# Mutating a minibinder against a MaoC-like domain-containing protein

The target is a MaoC-like domain-containing protein from Bacillaceae.

Target sequence: MNMITFQITERDVEQYAVISGDYNPIHLDMEAAKQQGFTNKIAHGMLTVSKVLSVLSNESLIPQVLLSQYEFTFISPVYVGDLVTLTIKQAENKIRVEGKCGEKRVIKGCLIVVRGNP

Starting binder: VSLFARFLQRVAPFFDAPGEVVVVVRLPKAEEAQRRIVERADAEAAKVEDPEKAEMVRYLSLDAEAVGPNPKVTRDGNTLVLEPQ

Predicted structure:
């Protein structure tokens, strides 16, 4: 399967704030987000990364612990409540992902998998 | 929210700025280091009630545990690289 959708929810963001300690009001308060030029509250960037990694793990596309590196590019904000459609491409030891909200690109990633030859 | 929070707070301003931001996280390859990272990430995930979100927390904790409390941070333009020291 090449495409999977996940959602960033308000509860996700609230729990992430508690876990991370990142209470920046652009994630939690609509008025504060609007004052910064956003149309709604935005997701924490690394929350979005964690959702991508969870999807990849649930699809058994990444080994449990053997990543040598990953790279994520944050292109556009992901808004709280957004549905993110993730396109996944795998070649050799690389997994490339691109996340879109509708037509808007929001995130892309490249993960380098290092698995020893058991 | 100790090591995890500190790691995320150091990188958070780059996520909120306009324009593309690239974050690279490098992980140690040594088996015993990875085992400890997994154990600590599992412990952080166990604090989360929602099973789906617990898995997400696990992956975020792997990153924070991999680079540690004092990661080597290198910035080159819009690219931020974090690696263990």
């Amino acid at each position: 399967m090449n495409m999977i959708t996940f959602q960033i929810t308000e509860r996700d963001v609230e729990q992430y704030a508690v876990i991370s300690g990142d209470y920046n009001p652009i994630h939690l308060d609509m008025e504060a987000a609007k004052q910064q030029g956003f149309t709604n509250k935005i997701a924490h960037g690394m929350l979005t990364v964690s959702k991508v990694l969870s999807v990849l793990s649930n699809e058994s596309l990444i080994p449990q612990v053997l990543l040598s590196q990953y790279e994520f590019t944050f292109i556009s904000p992901v808004y709280v409540g957004d549905l993110v459609t993730l396109t996944i491409k795998q070649a050799e030891n690389k997994i490339r992902v691109e996340g879109k909200c509708g037509e808007k690109r929001v995130i892309k990633g490249c993960l380098i998998v290092v698995r020893g030859n058991p | 929210v100790s090591l995890f929070a500190r790691f995320l707070q150091r990188v958070a301003p780059f996520f909120d700025a306009p324009g593309e931001v690239v974050v690279v996280v490098r992980l140690p390859k040594a088996e015993e280091a990875q085992r400890r990272i997994v154990e600590r990430a599992d412990a952080e995930a166990a604090k989360v009630e929602d099973p789906e979100k617990a898995e997400m927390v696990r992956y975020l904790s792997l990153d924070a545990e991999a680079v540690g409390p004092n990661p080597k941070v290198t910035r080159d333009g819009n690219t931020l690289v974090l690696e263990p020291q």

All structures and outcomes here are computed predictions, and none has been confirmed by experiment.

## Trial 1: V22P and V24E

The binder with V22P and V24E is predicted to bind less avidly than the starting design, our first reference. Both valines lie on the binder's first strand, Val22 against target Glu71 and Thr73, and Val24 against target Gln69 and Glu71. The variant cannot be placed reliably, but proline may distort the strand and glutamate may repel target Glu71.

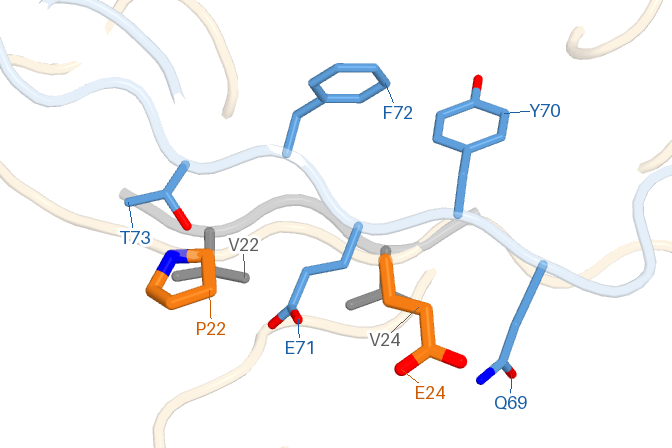
V22P and V24E near target Gln69, Glu71 and Thr73, with old side chains gray, new ones orange and target residues blue. Throughout, dashed lines are the polar contacts of just the one model drawn; only those that persist from model to model count as bonds in the text.

## Trial 2: G19T and M56D

G19T and M56D weaken predicted binding. Binder Gly19, in a loop, grazes target Phe74, while Met56, in the third helix, brushes target Asp12 and Ser50. The new arrangement is uncertain, though an aspartate near target Asp12 could be repelled.

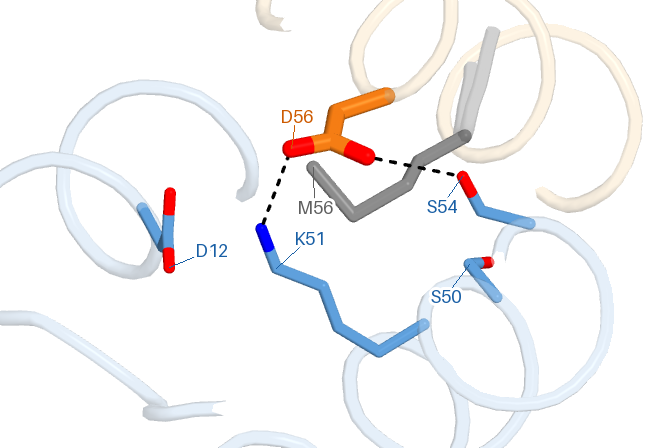
M56D near target Asp12, Ser50, Lys51 and Ser54.

## Trial 3: E20Y and M56K

Computationally, the binder carrying E20Y and M56K compares unfavorably with the reference. Binder Glu20 originally rests on target Thr73, and the variant has no dependable placement. Both charges at position 56 have now accompanied a loss, hinting that a nonpolar residue suits it, although neither is tested alone.

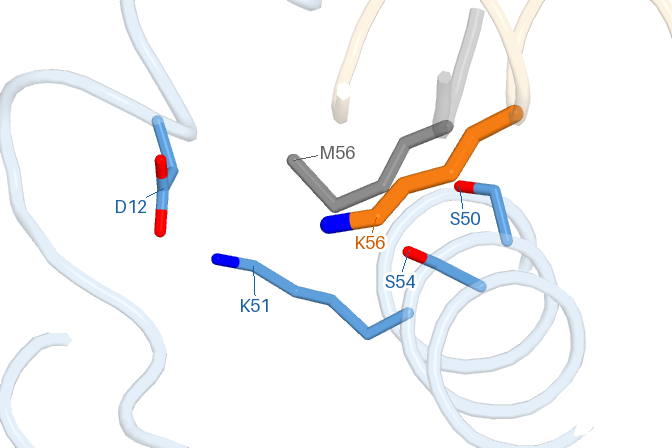
M56K near target Asp12, Ser50, Lys51 and Ser54.

## Trial 4: A5R and F15A

Basically, A5R and F15A push predicted binding sharply upward. In the binder's first helix, Arg5 keeps alanine's contact with target Ser20 and adds hydrogen bonds to the target backbone at Val18 and Ile19. Ala15 still touches target Phe74 but gives up Gly45 and Met46.

Removing the bulky ring may let the helix settle, since binder Val11 now meets target Met46 and binder Asp16 hydrogen-bonds to the backbone of target Gly45. Binder Glu52 also gains a salt bridge to target Arg11. Both mutations enter the reference.

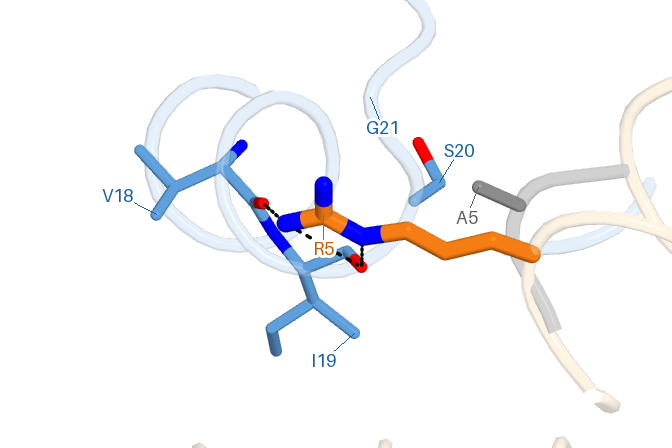
A5R beside target Val18, Ile19, Ser20 and Gly21.

## Trial 5: R5E and R26F

With R5E and R26F, the binder is expected to bind far less avidly than the reference. Binder Glu5 cannot donate arginine's hydrogen bonds to the target backbone. On the binder's strand, Phe26 still touches target Gln69 but loses the hydrogen bond to it. Either loss could contribute.

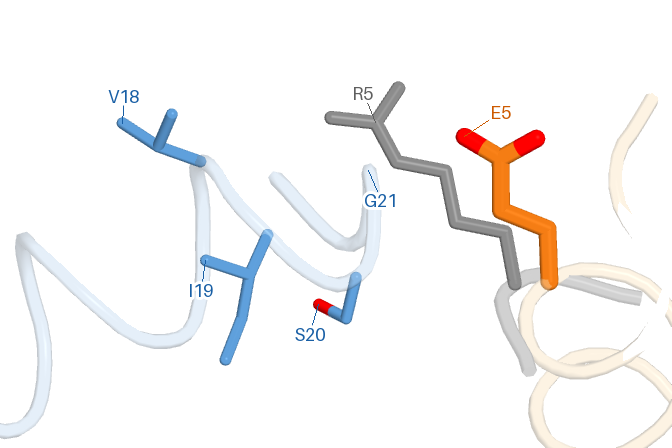
R5E beside target Val18, Ile19, Ser20 and Gly21.

## Trial 6: R5T and V21L

R5T and V21L greatly weaken modelled binding. Binder Thr5 appears too short to bond to target Val18 and Ile19. Binder Leu21 meets target Met46, and its backbone pairs with target Phe72 instead of Phe74, suggesting that the strand slips out of register.

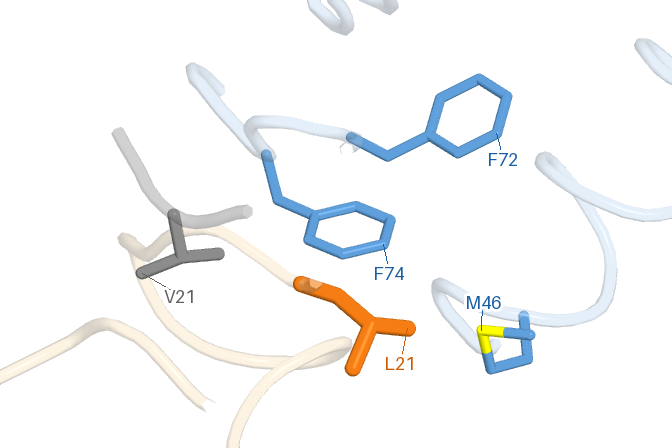
V21L near target Met46, Phe72 and Phe74, with the old binder overlaid on the new pose.

## Trial 7: L27S and D50E

Computationally, the binder carrying L27S and D50E binds comparably to the reference, so neither is kept. Binder Ser27 trades leucine's packing against target Leu67, Ser68 and Gln69 for an added hydrogen bond to the Ser68 backbone. Binder Glu50 preserves aspartate's salt bridge to target Arg11 and hydrogen bond to Gln15.

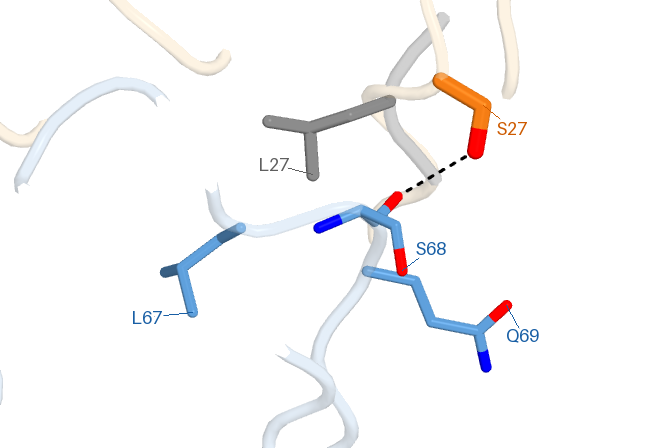
L27S beside target Leu67, Ser68 and Gln69.

## Trial 8: V21S and V25I

V21S and V25I push predicted binding strongly upward, and both join the reference. The binder's strand keeps its backbone pairing with target Phe74 and Tyr70. Ser21 sheds valine's packing against the former, while the larger Ile25 may fit more snugly against the latter. Elsewhere, binder Ala15 gains target Gly45 and Met46, yet binder Arg5 loses its hydrogen bonds. The contacts only partly explain so large a gain.

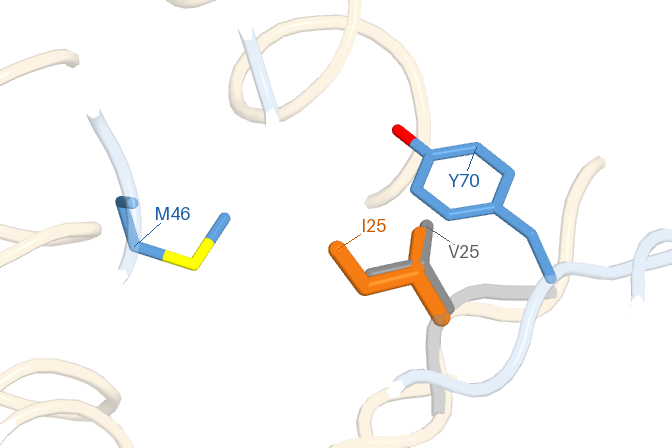
V25I near target Met46 and Tyr70.

## Trial 9: D16P and R35Q

The binder with D16P and R35Q is predicted to bind much less avidly than the reference. Binder Asp16 hydrogen-bonds to target His27 and the Gly45 backbone, whereas proline lies against target Phe74, and the binder shifts. Neither residue at binder position 35 steadily touches the target, so the lost bonds and the shift may be the cost in this setting.

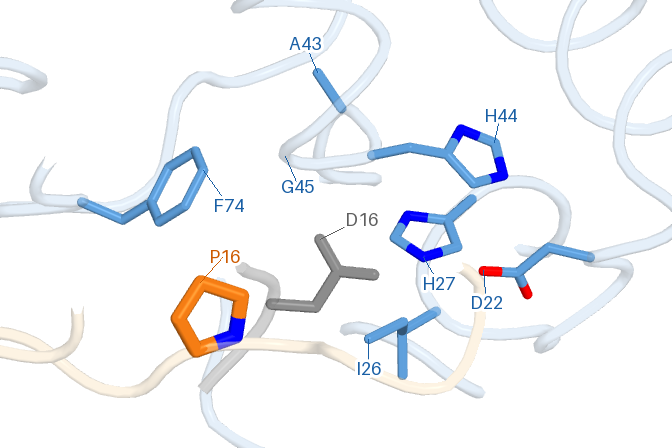
D16P near target Asp22, His27, Gly45 and Phe74.

## Trial 10: A15L and R35V

A15L and R35V leave predicted binding about as it is. Binder Leu15 touches target Gly45, Met46 and Phe74 just as alanine does, and position 35 still makes no lasting contact. Binder Asp16 loses its hydrogen bonds while Arg5 regains its own, perhaps an even trade.

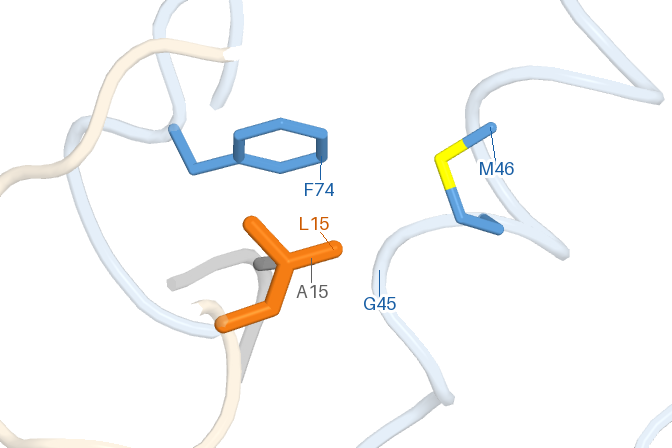
A15L beside target Gly45, Met46 and Phe74.

## Trial 11: D16T and R35Y

Computationally, the binder carrying D16T and R35Y compares very unfavorably with the reference. Binder Thr16 only skims target His27 and lacks aspartate's hydrogen bonds. Tyr35, in the binder's second helix, gains a contact with target Val65, which either fails to compensate or is itself unhelpful.

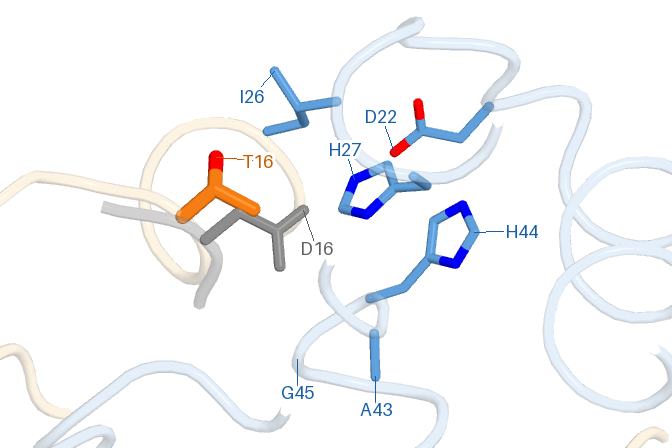
D16T near target Asp22, His27 and Gly45.

## Trial 12: F4L and D63L

F4L and D63L move predicted binding upward, and both are carried forward. Binder Leu4 packs against target Ile19, which phenylalanine hardly reaches. In the binder's third helix, Leu63 gives up aspartate's hydrogen bond to target Tyr70 but keeps the packing and adds target Leu53. That greasy patch plausibly prefers leucine to a charge. Binder Arg5 also recovers its hydrogen bonds.

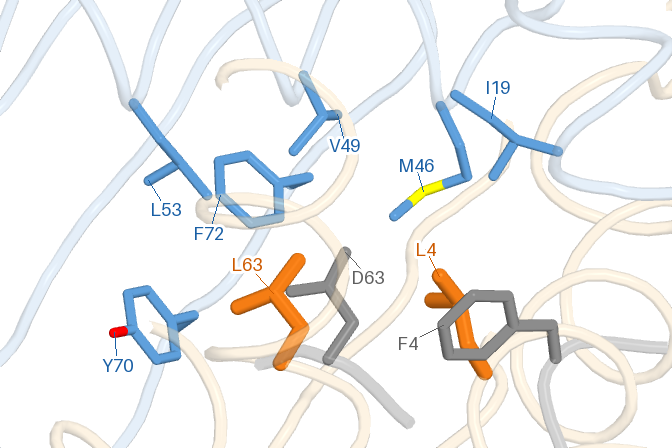
D63L and F4L with target Ile19, Leu53 and Tyr70.

## Trial 13: D16P and K53D

The binder with D16P and K53D is expected to bind about as avidly as the reference. Binder Pro16 loses the hydrogen bond to target Gly45, but the backbone of binder Ala15 supplies another. Binder Asp53 exchanges lysine's contact with target Ile19 for a salt bridge to Arg11 and a hydrogen bond to Gln15. These gains may explain why proline is tolerated here, unlike in trial 9.

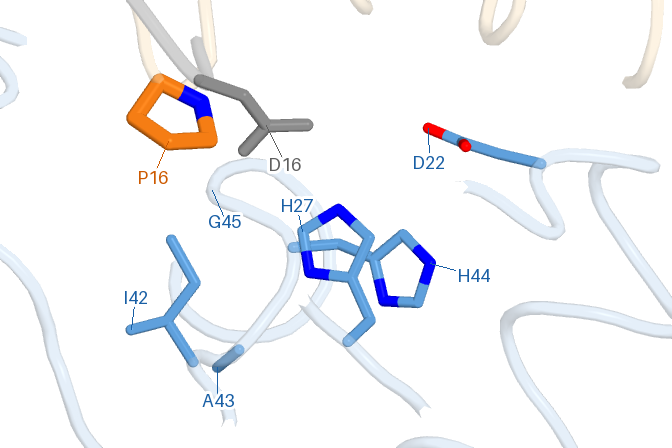
D16P near target His27, Ile42, Ala43 and Gly45.

## Trial 14: L4V and K53L

L4V and K53L leave modelled binding essentially unchanged. The binder's shorter Val4 nearly loses target Ile19, while its Leu53 keeps lysine's contact with that residue and adds target Gln15. The packing changes may cancel.

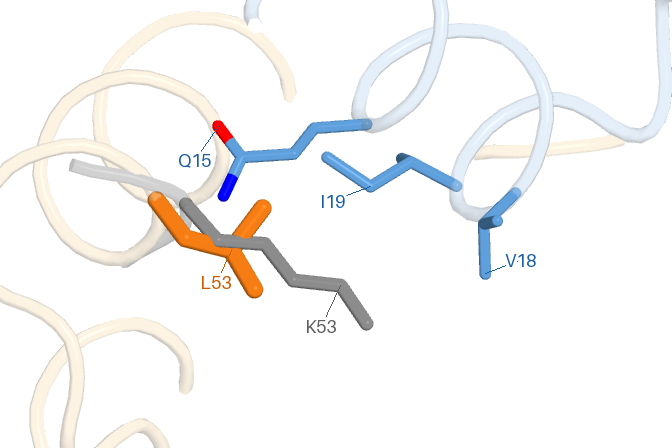
K53L near target Gln15, Val18 and Ile19.

## Trial 15: L8H and Y59M

Computationally, the binder carrying L8H and Y59M is on a par with the reference. Binder His8 loses leucine's contact with target Met46 but hydrogen-bonds to target Tyr16 and Asp22. Binder Met59 covers target Leu53, Ser54 and Ser57 as tyrosine does and adds Ser50, which may offset the lost hydrogen bond to Ser57.

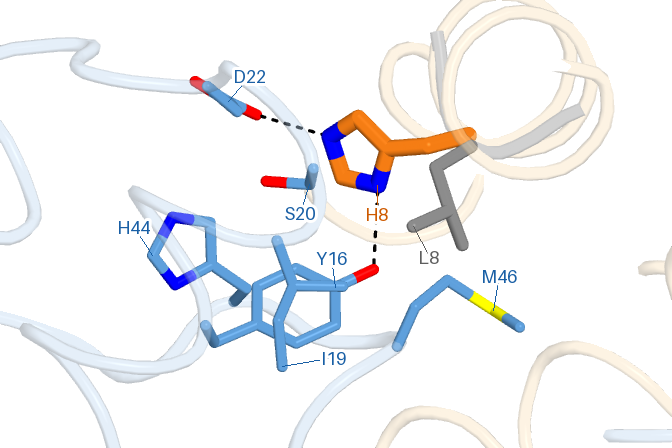
L8H near target Tyr16, Ser20, Asp22 and Met46.

## Trial 16: L4E and L60K

Basically, L4E and L60K push predicted binding neither way. Binder Glu4 leaves target Ile19, while binder Lys60 touches it and abandons leucine's contacts with target Tyr16, Met46 and Ser50. Binder Arg5 loses its hydrogen bonds too. The contacts do not explain why this costs so little.

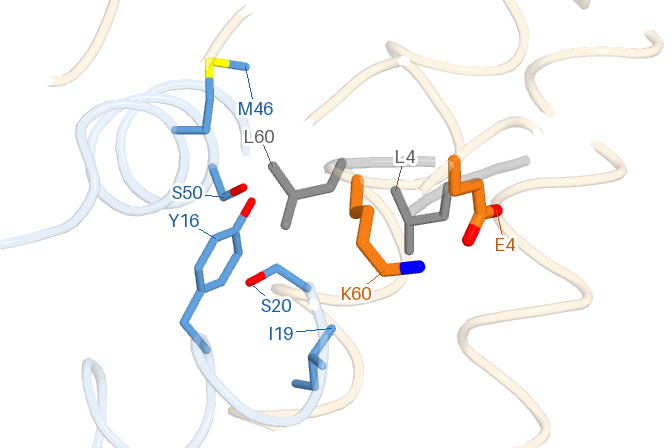
L60K and L4E with target Tyr16, Ile19, Met46 and Ser50.

## Trial 17: V22T and V23I

With V22T and V23I, the binder is predicted to bind roughly as avidly as the reference. Binder Thr22 replaces packing against target Thr73 with a hydrogen bond, and binder Ile23 retains backbone pairing with target Phe72 and contact with Phe74. Like valine, both are beta-branched, which probably preserves the strand.

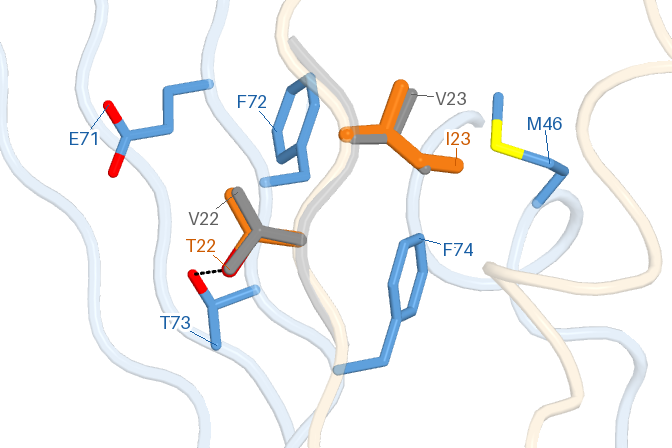
V23I and V22T beside target Glu71, Phe72, Thr73 and Phe74.

## Trial 18: R5L and L27D

R5L and L27D weaken predicted binding. Binder Leu5 touches target Ser20 but cannot make arginine's hydrogen bonds. Binder Asp27 keeps its backbone pairing with target Ser68 but loses leucine's packing along target Leu67 to Tyr70. Either change could be responsible.

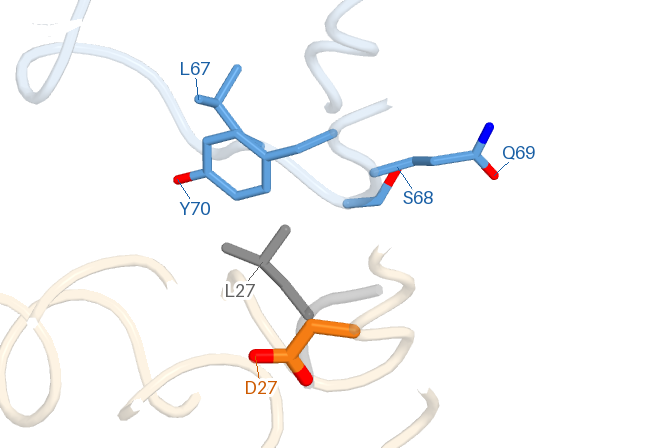
L27D beside target Leu67, Ser68, Gln69 and Tyr70.

## Trial 19: E20P and V38T

Computationally, the binder carrying E20P and V38T binds much like the reference. Binder Pro20 loses glutamate's packing against target Thr73 and Ile75, suggesting that these loop contacts matter little. Binder Thr38, similar in shape to valine, still rests on target Pro63.

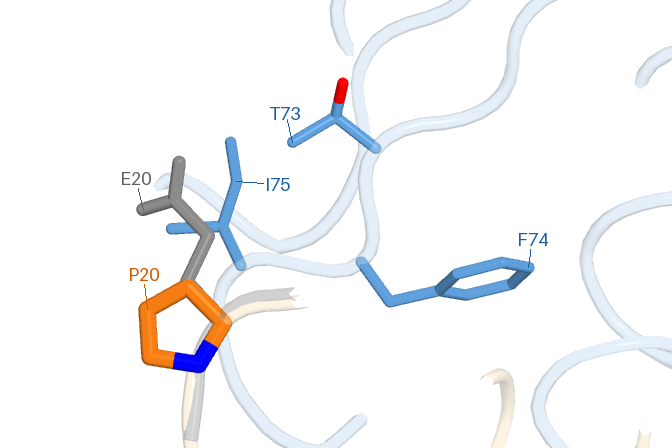
E20P near target Thr73, Phe74 and Ile75.

## What the target wants

The best design is the reference from trial 12, carrying F4L, A5R, F15A, V21S, V25I and D63L. Its interface is confidently modelled, and its predicted binding is far better than that of the starting design.

Final binder: VSLLRRFLQRVAPFADAPGESVVVIRLPKAEEAQRRIVERADAEAAKVEDPEKAEMVRYLSLLAEAVGPNPKVTRDGNTLVLEPQ

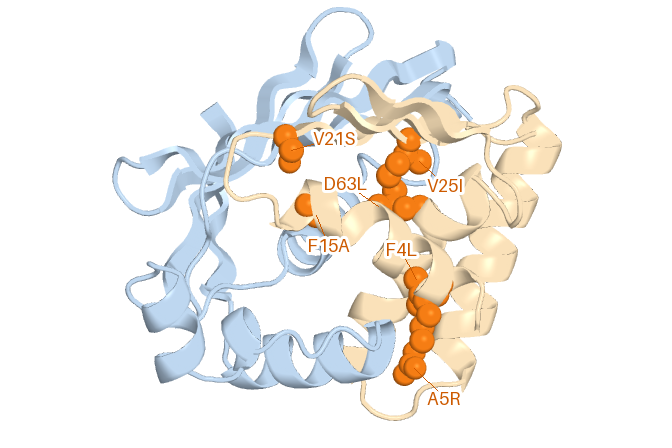
The final complex, with the target pale blue, the binder pale orange and side chains that differ from the start as orange spheres.

The predictions favor a binder strand whose positions 21, 23, 25 and 27 pair with the backbone of target Phe74, Phe72, Tyr70 and Ser68. Serine suits position 21, and beta-branched residues suit 22 to 25.

On the binder's helices, they favor arginine at 5 to reach the target backbone, alanine or leucine at 15, and aspartate at 16 unless other bonds compensate. Nonpolar side chains fit at 56, near target Tyr16 and Ile19, and at 63, against target Leu53 and Tyr70. Binder positions 4, 8, 59 and 60 add packing but tolerate substitution.

The predictions disfavor proline at 22 with glutamate at 24, leucine at 21, aspartate at 27, a charge at 56 and replacement of binder Arg5. Because the mutations come in pairs, each single-position preference remains an inference.